Biochemist: A tyrosine on a strand stands out among the many glycines of this site. The target is a transposase: MRKKGSLRRLVVDETTTYLWSVRHRHGQGRPCEEVVGLLRDGRRTRIVFRAGPGRAVEGGYQPGGYVSDEHGNGLNLNEPGSVRALVDEAAGRGLLPGPREQQVDGWALLPGAAARRAAAATPATPPGTPPGP

The starting design is a 67-residue minibinder: SIREEIKLLKIELESNIKMYEKFRERAKAKGATKRTREHYRRMAENAYKNIEYLKELIKELEKELAQ

Here is the predicted structure of the unmutated complex.
Amino acid sequence: MRKKGSLRRLVVDETTTYLWSVRHRHGQGRPCEEVVGLLRDGRRTRIVFRAGPGRAVEGGYQPGGYVSDEHGNGLNLNEPGSVRALVDEAAGRGLLPGPREQQVDGWALLPGAAARRAAAATPATPPGTPPGP
Amino acid sequence: SIREEIKLLKIELESNIKMYEKFRERAKAKGATKRTREHYRRMAENAYKNIEYLKELIKELEKELAQ
């Protein structure tokens, strides 16, 4: 059974906005996968997390969108911050903007995206902090 | 085949058990921040959920194979 998600907006900056969705997919007896779909300017990128050894994808009747690897990296793909981290990591690798259609291995992006997600959760310098001399 | 699917699921199950044990231990680490411990607690919980799911799926497939 395939789960379909709604398209949502991810605003990266004043000129960069993606439409995004997350889909959980599985066939009978086949490994589950989570697919993050990104659309911008007619260009479609699918970031795929397929379950396998050391690569866990949350399963069951109501999958929550969680993916994790054996090294302790994990993301809840239903959270916009997780999707933003994946977008930033893919862009930093030169994968975005890509060809009109592309599929990207999510597990390759996961360590960097998880690090970006963790860094974003660290308290920022308070707004009143003056710039250096 | 059903037999091949069971093999792959058992490999995945073993992987999730190892991940559960690792993350459970990391969630108890006294030198880690509260945020880091909570992160690993959540990862362990997700691995545990997957273990239960995989056990049930394998059980159903083994029953079907035996028929």

How do they meet?

Structural biologist: Every structure and binding effect we discuss is computed, not measured. The binder's first helix runs past the target's Gly29, Pro53 and Gly54 toward Glu70, while its second lies against Gly72, Tyr66 and the stretch from Val57 to Gly60.

Biochemist: Does the Y40E variant bind more tightly than the starting design?

Structural biologist: No, it is predicted to bind less tightly. The binder's Tyr40, in the second helix, only grazes target Gly72, yet with glutamate there the complex cannot be modelled reliably. So faint a contact hardly explains the loss. Tyr40 stays.

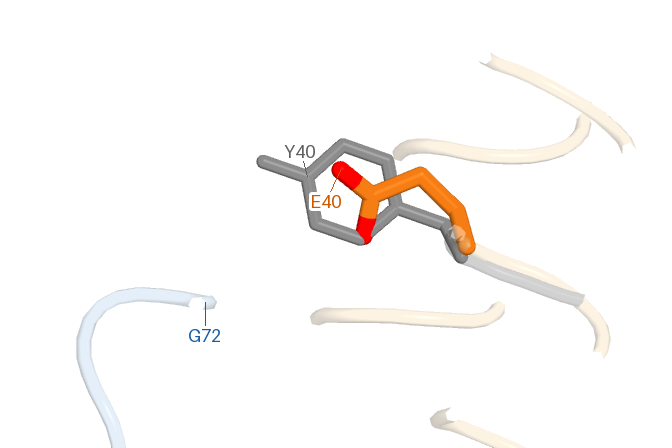
Y40E near target Gly72, overlaid on the earlier pose, with the old side chain gray, the new one orange and target residues blue. These views use one predicted model apiece and draw its polar contacts as dashes; only those that persist from model to model count as bonds in the text.

Biochemist: Is the interaction likely to be reinforced by R26S/Y40T?

Structural biologist: No, likely undermined. Arg26 in the first helix hydrogen-bonds to the backbone of target His71, and Tyr40 brushes target Gly72. The variant has no dependable placement. Serine may be too short for that bond, but the two mutations cannot be judged separately.

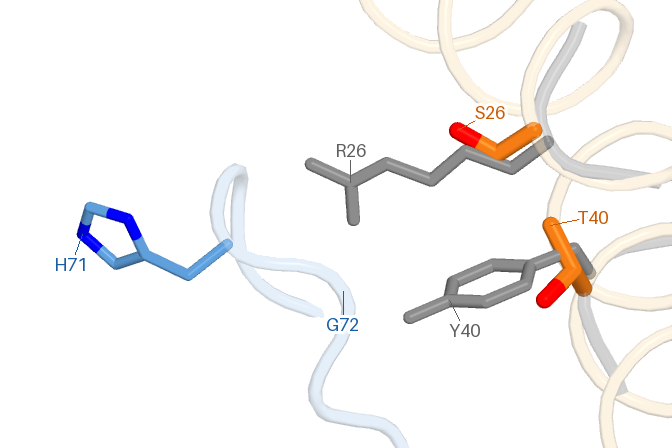
R26S/Y40T overlaid on the earlier pose, beside target His71 and Gly72.

Biochemist: Would E5K/N50H strengthen the binder's grip?

Structural biologist: No, the predicted grip weakens. In the starting design, Glu5 rests on target Gly29 and Asn50 hydrogen-bonds to the backbone of target Val57 and Gly59. Where the variant sits is uncertain. Either the charge reversal or the swap of a small amide for a ring could be responsible.

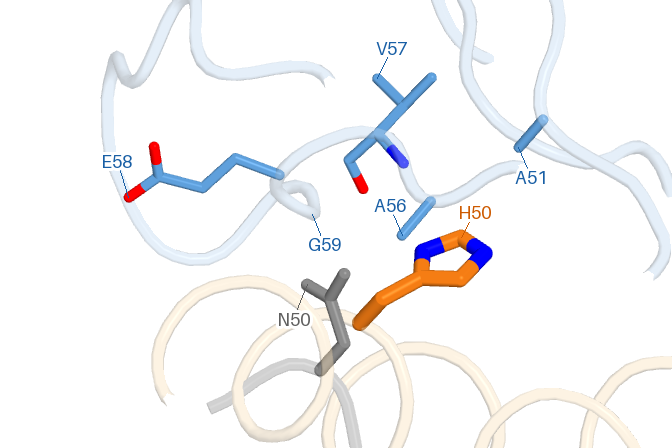
N50H with target Val57, Glu58 and Gly59.

Biochemist: Should L8H/N46H bind worse than the starting design?

Structural biologist: No, it should bind better, and it becomes the working design. Leu8 has no lasting target contact, whereas His8 hydrogen-bonds to the backbone of target Gly29 and lies against Pro31. In the second helix, His46 keeps the asparagine's contact with target Tyr66 and adds a hydrogen bond to Glu58. Histidine offers both a flat face and polar nitrogens, which may suit both places, though neither mutation is tested alone.

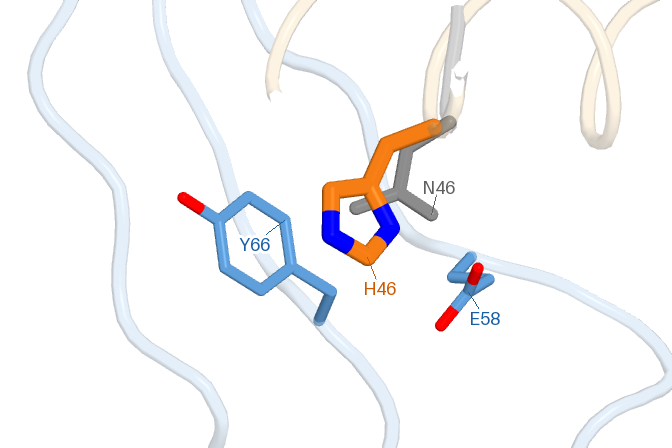
N46H with target Glu58 and Tyr66.

Biochemist: Does E5Q/F23L compromise recognition of the target?

Structural biologist: Yes, predicted recognition suffers badly. In the working design, Glu5 lies against target Gly27 and Gly29, and Phe23 covers target Glu70 and Gly72. No convincing arrangement emerges for the variant. Leucine may cover that backbone less well than a flat ring, or the lost charge at position 5 may matter.

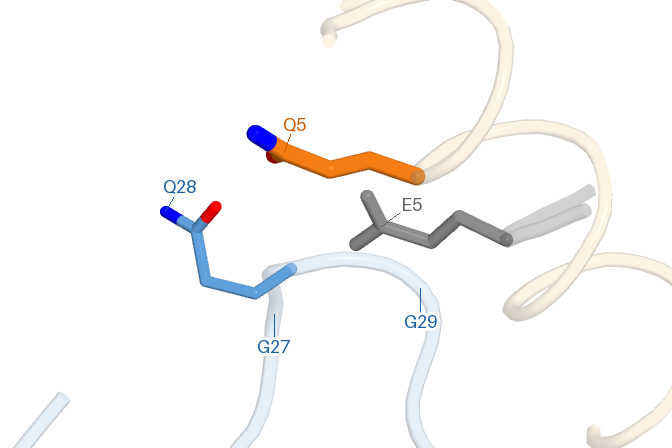
E5Q with target Gly27, Gln28 and Gly29.

Biochemist: Does the Y53H variant bind more tightly than the working design?

Structural biologist: Yes, more tightly in the prediction, so it is kept. The binder's Tyr53 hydrogen-bonds to target His26 and rests on Gly59 and Gly60. His53 trades these for packing against target Tyr61, and binder Glu4 comes to lie on target Gly29. The smaller ring perhaps lets both helices settle more comfortably.

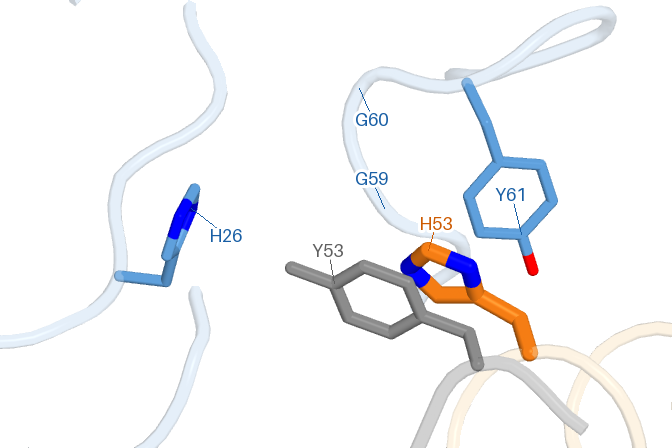
Y53H with target His26, Gly59, Gly60 and Tyr61.

Biochemist: Is E4I/H53R likely to reinforce the interaction?

Structural biologist: No, it likely undermines it severely. Ile4 only skims target Gly29, and Arg53 leaves target Tyr61 to hydrogen-bond with the Val57 backbone and lean on Gly59. The binder shifts, and its His8 loses contact with target Arg30. The new bond seems poor compensation for that displacement, whichever mutation causes it.

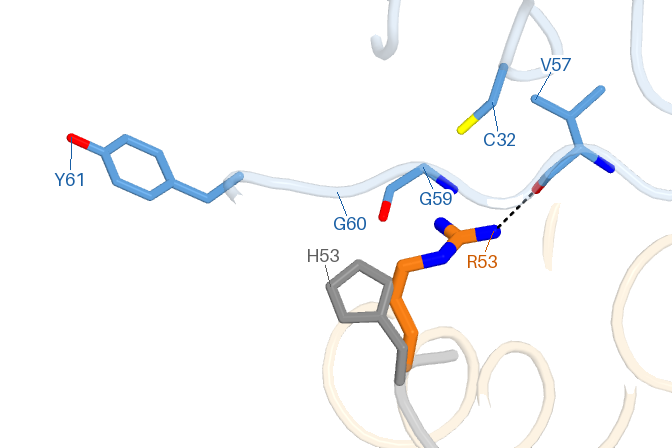
H53R with target Val57, Gly59 and Tyr61.

Biochemist: Would E12A strengthen the grip?

Structural biologist: No, predicted binding stays roughly where it is, and the working design keeps Glu12. This first-helix glutamate lies against target Cys32 and Ala51, while alanine merely brushes Tyr61. Binder His8 loses target Arg30, but binder Arg26 gains a hydrogen bond to the His71 backbone, so the changes may offset each other.

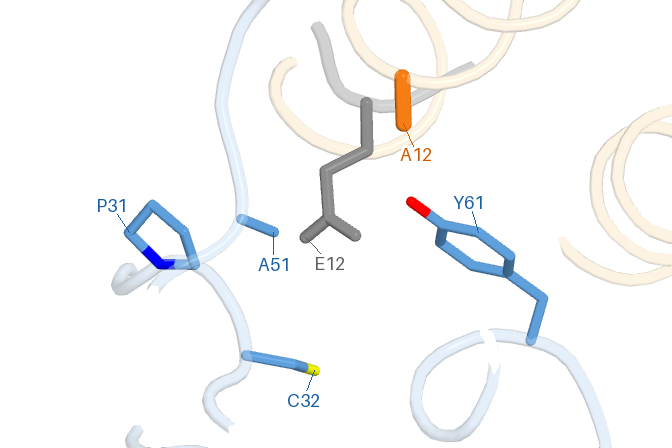
E12A with target Cys32, Ala51 and Tyr61.

Biochemist: At the same position, should E12V bind worse than the working design?

Structural biologist: Yes, it is expected to bind far worse. Valine holds no stable target contact, and binder Glu4, His8 and Met19 lose their contacts with target Gly29, Arg30 and Ser68, respectively. Since alanine is tolerated, losing the glutamate is not explanation enough. Valine branches close to the backbone and may sit awkwardly in this part of the helix.

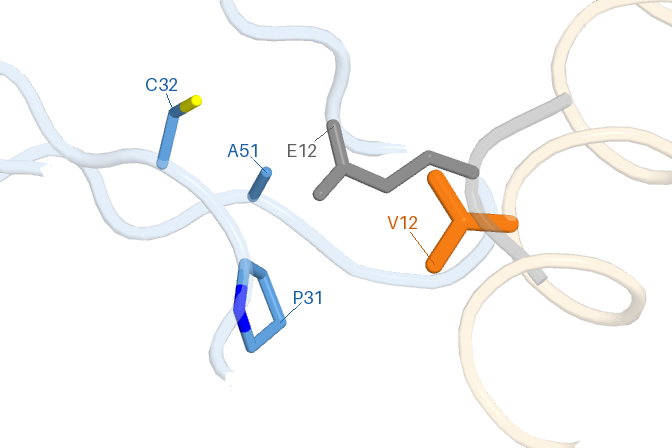
E12V with target Pro31, Cys32 and Ala51.

Biochemist: Does M19F/H46N compromise recognition?

Structural biologist: Yes, heavily, according to the prediction. The binder's Met19 nestles among target Gly54, Ala56, Ser68, Asp69 and Glu70, while His46 engages target Glu58 and Tyr66. The variant cannot be placed with any certainty. A rigid phenyl ring may not fit where methionine bends, and asparagine may give up the bond to Glu58, but their shares are unknown.

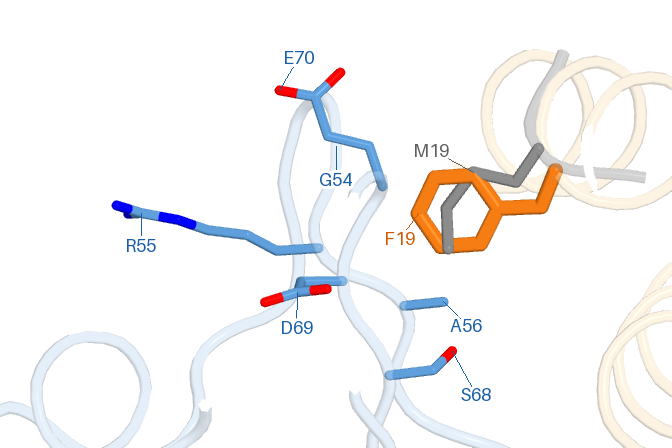
M19F with target Gly54, Ala56, Ser68, Asp69 and Glu70.

Biochemist: Does the S15T/M43L variant bind more tightly?

Structural biologist: Yes, it is modelled as tighter, and both mutations carry forward. Ser15 hydrogen-bonds to the backbone of target Gly54; Thr15 bonds to that of Gly52 instead and presses against Pro53 and Gly54. In the second helix, Met43 contacts target Gly72 and Asn73, whereas Leu43 contacts Tyr66 and Gly72. The gain could come from threonine's extra methyl group, from leucine meeting the aromatic side chain, or from both.

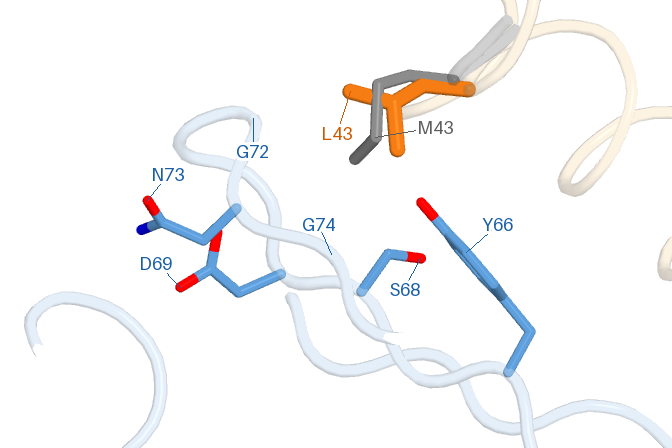
M43L with target Tyr66, Gly72 and Asn73.

Biochemist: Is the interaction likely to be reinforced by L9M/N16Q?

Structural biologist: No, likely undermined, and by a wide margin. On the first helix, Leu9 has no persistent target contact and Asn16 scarcely reaches target Ala56, yet the variant finds no reliable binding position. The contacts do not explain why such conservative mutations cost so much.

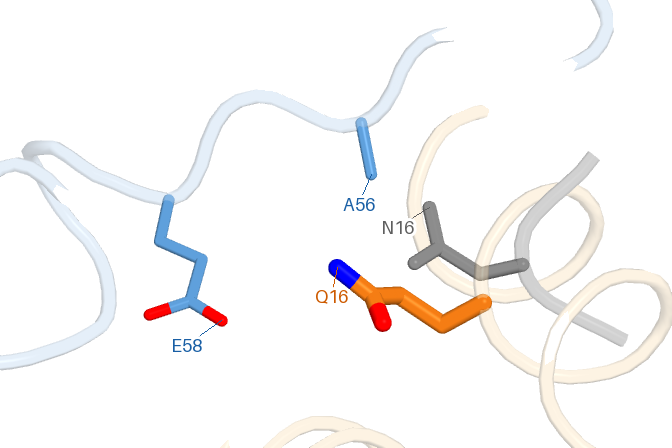
N16Q with target Ala56 and Glu58.

Biochemist: Would L57W strengthen the binder's hold?

Structural biologist: Yes, it strengthens predicted binding and joins the working design. Leu57, in the second helix, touches target Tyr61, while tryptophan reaches His26 and Cys32. Binder Glu12 gains a hydrogen bond to the Cys32 backbone and Asn50 settles against target Glu58, although Lys22 loses its bond to the backbone of target Glu70. The broad indole ring plausibly covers surface that leucine cannot reach.

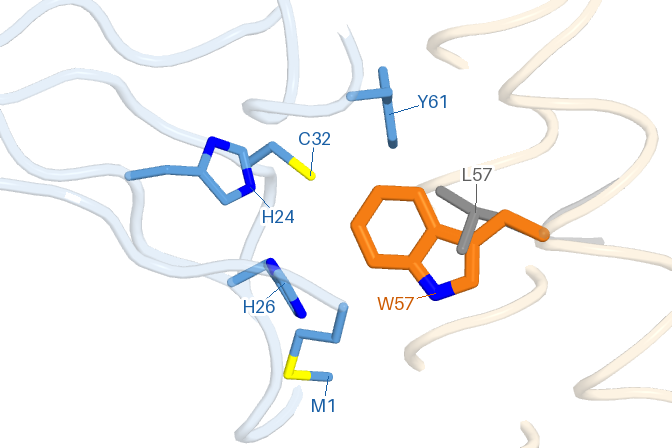
L57W with target His26, Cys32 and Tyr61.

Biochemist: Should we expect M19L to bind worse than this working design?

Structural biologist: Yes, it is predicted to be worse. Leucine retains target Gly54 and Glu70 but gives up Ala56, Ser68 and Asp69, and a new contact between binder Tyr40 and target Gly72 does not make up for it. Methionine's longer, unbranched chain appears to follow this surface better, which would also fit the result for the variant containing Phe19.

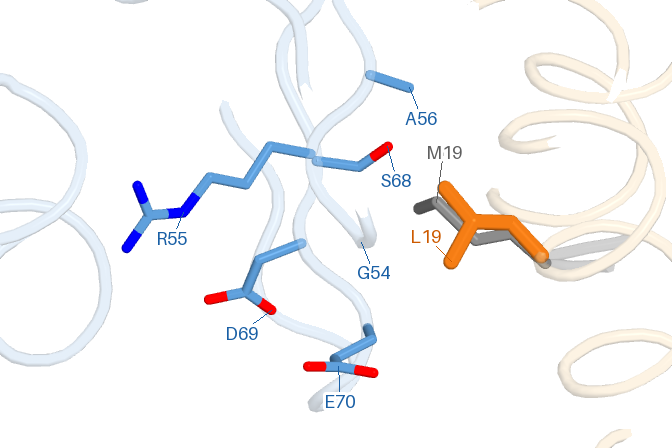
M19L with target Gly54, Ala56, Ser68, Asp69 and Glu70.

Biochemist: Does E5D/I11E compromise recognition?

Structural biologist: No, computed recognition improves, and both are adopted. Glu5 rests on target Gly27; Asp5 keeps that contact and adds hydrogen bonds to the backbone of Gln28 and Gly29. The shorter side chain may hold its carboxylate where the loop's amides can reach it. Neither isoleucine nor glutamate at binder position 11 contacts the target consistently, but a contribution from that mutation cannot be excluded.

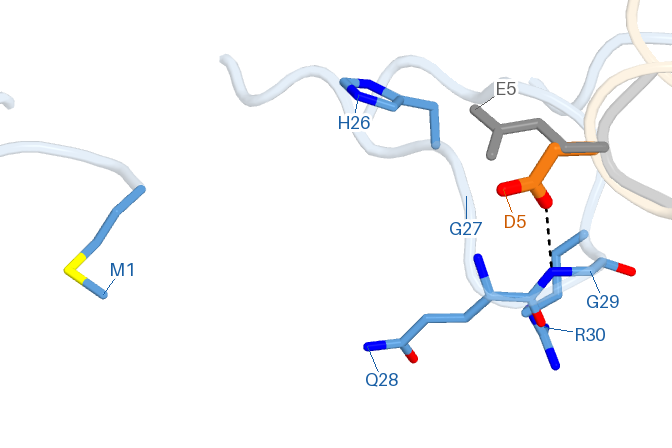
E5D with target Gly27, Gln28 and Gly29.

Biochemist: Does the N50W variant bind more tightly than the working design?

Structural biologist: No, far less tightly in the prediction. Asn50 lies against target Glu58. Tryptophan keeps that contact, adds Gly59 and hydrogen-bonds to the Val57 backbone, but the binder moves and its Trp57 loses target Gly59. The bulky ring probably gains local contacts at the expense of the overall fit.

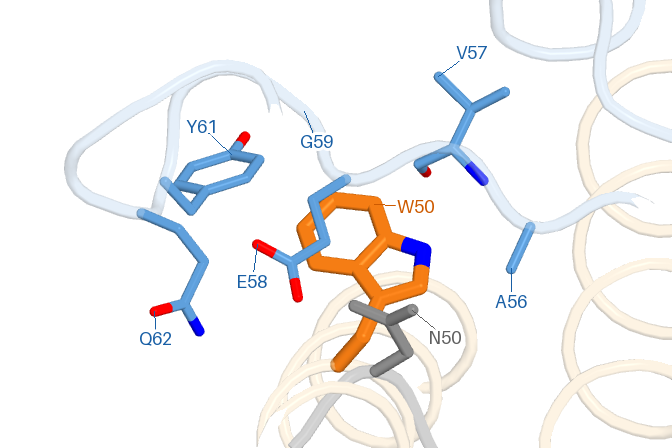
N50W with target Val57, Glu58 and Gly59.

Biochemist: Is D5E/H8F likely to reinforce the interaction?

Structural biologist: No, it is likely to weaken it greatly. Glu5 still touches target Gly27, and Phe8 covers Gly29, Arg30 and Pro31 as histidine does. However, both positions lose their hydrogen bonds to the loop's backbone, and binder Glu4 slips off Gly29. This suggests that packing alone is not enough here, though the loss cannot be assigned to either mutation.

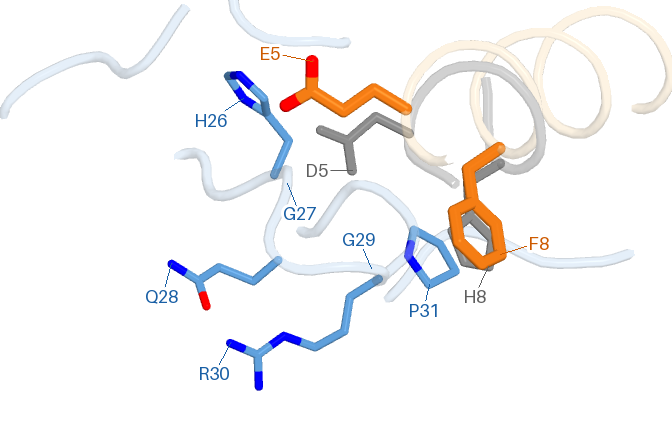
D5E/H8F with the target loop from His26 to Pro31.

Biochemist: Would L43V strengthen the grip?

Structural biologist: No, the modelled grip weakens. Leu43 sits against target Tyr66 and Gly72, whereas valine only just reaches them and Ser68, probably because it is shorter. Target Glu70 loses its packing with binder Met19 and its salt bridge with Lys22. That lysine bonds to the Glu70 backbone instead, and binder Phe23 picks up target His71, apparently without restoring the balance.

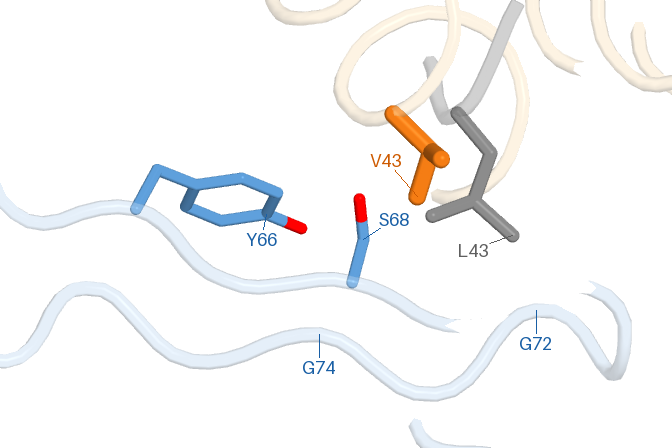
L43V with target Tyr66, Ser68 and Gly72.

Biochemist: Should H8V/T33I bind worse than the working design?

Structural biologist: Yes, the prediction is far worse, and the variant has no trustworthy placement. Valine's side chain cannot make the hydrogen bond from binder His8 to the backbone of target Gly29, and it offers less surface to Arg30 and Pro31. That is a plausible cause, but replacing Thr33, in a binder loop with no regular target contact, may matter too.

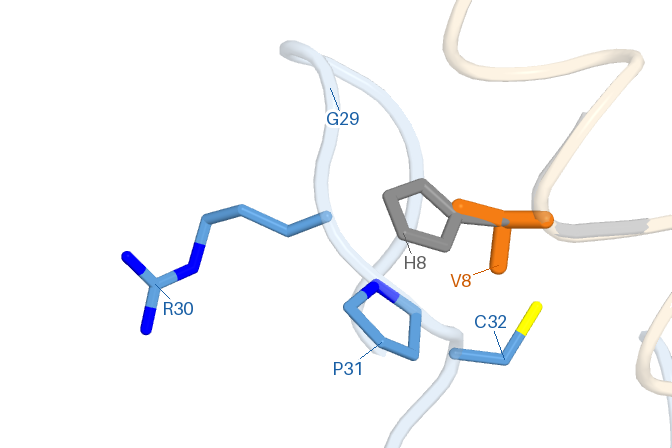
H8V overlaid on the earlier pose, beside target Gly29, Arg30 and Pro31.

Biochemist: Which design comes out best overall?

Structural biologist: The one carrying E5D/L8H/I11E/S15T/M43L/N46H/Y53H/L57W. It is predicted to bind far better than the start, and its interface is modelled with confidence. Its sequence is: SIREDIKHLKEELETNIKMYEKFRERAKAKGATKRTREHYRRLAEHAYKNIEHLKEWIKELEKELAQ

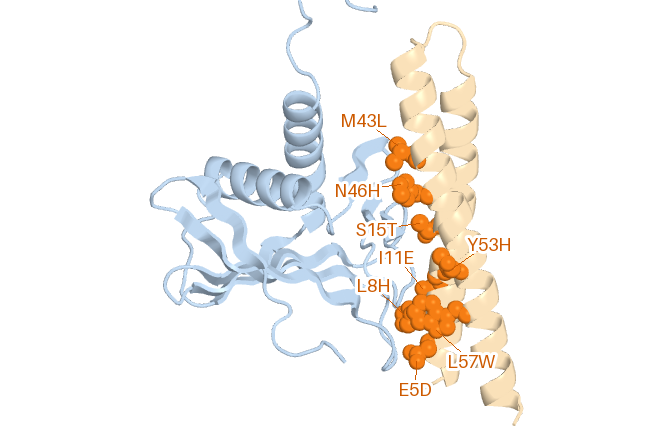
The whole final complex, with the target pale blue, the binder pale orange and side chains that differ from the start as orange spheres.

Biochemist: So what does this target want from a binder?

Structural biologist: The predictions favor side chains that hydrogen-bond to the backbone of its glycine-rich loops and fit closely over the neighboring strands. On the first helix, that means a short acid at position 5 and a polar ring at 8 for the target's Gly27 to Pro31 loop, with Glu4 alongside. Thr15 rests on target Gly54, flexible Met19 spans Ala56 and Ser68 to Glu70, and Lys22 and Phe23 offer target Glu70 a positive charge and a flat face.

On the second helix, they favor His39 and Tyr40 at target Gly72, Leu43 and His46 against target Tyr66, compact Asn50 beside target Glu58, histidine at 53, and broad Trp57 over target His26 and Cys32. The evidence is cleanest for Met19, Tyr40, Leu43, Asn50, His53 and Trp57, each compared with an alternative in a single mutation.

They disfavor valine at binder positions 12 and 43, leucine at 19, glutamate at 40, tryptophan at 50, and giving up the hydrogen bonds from 5 and 8 together. An extra contact seems worth having only if the rest of the binder stays seated.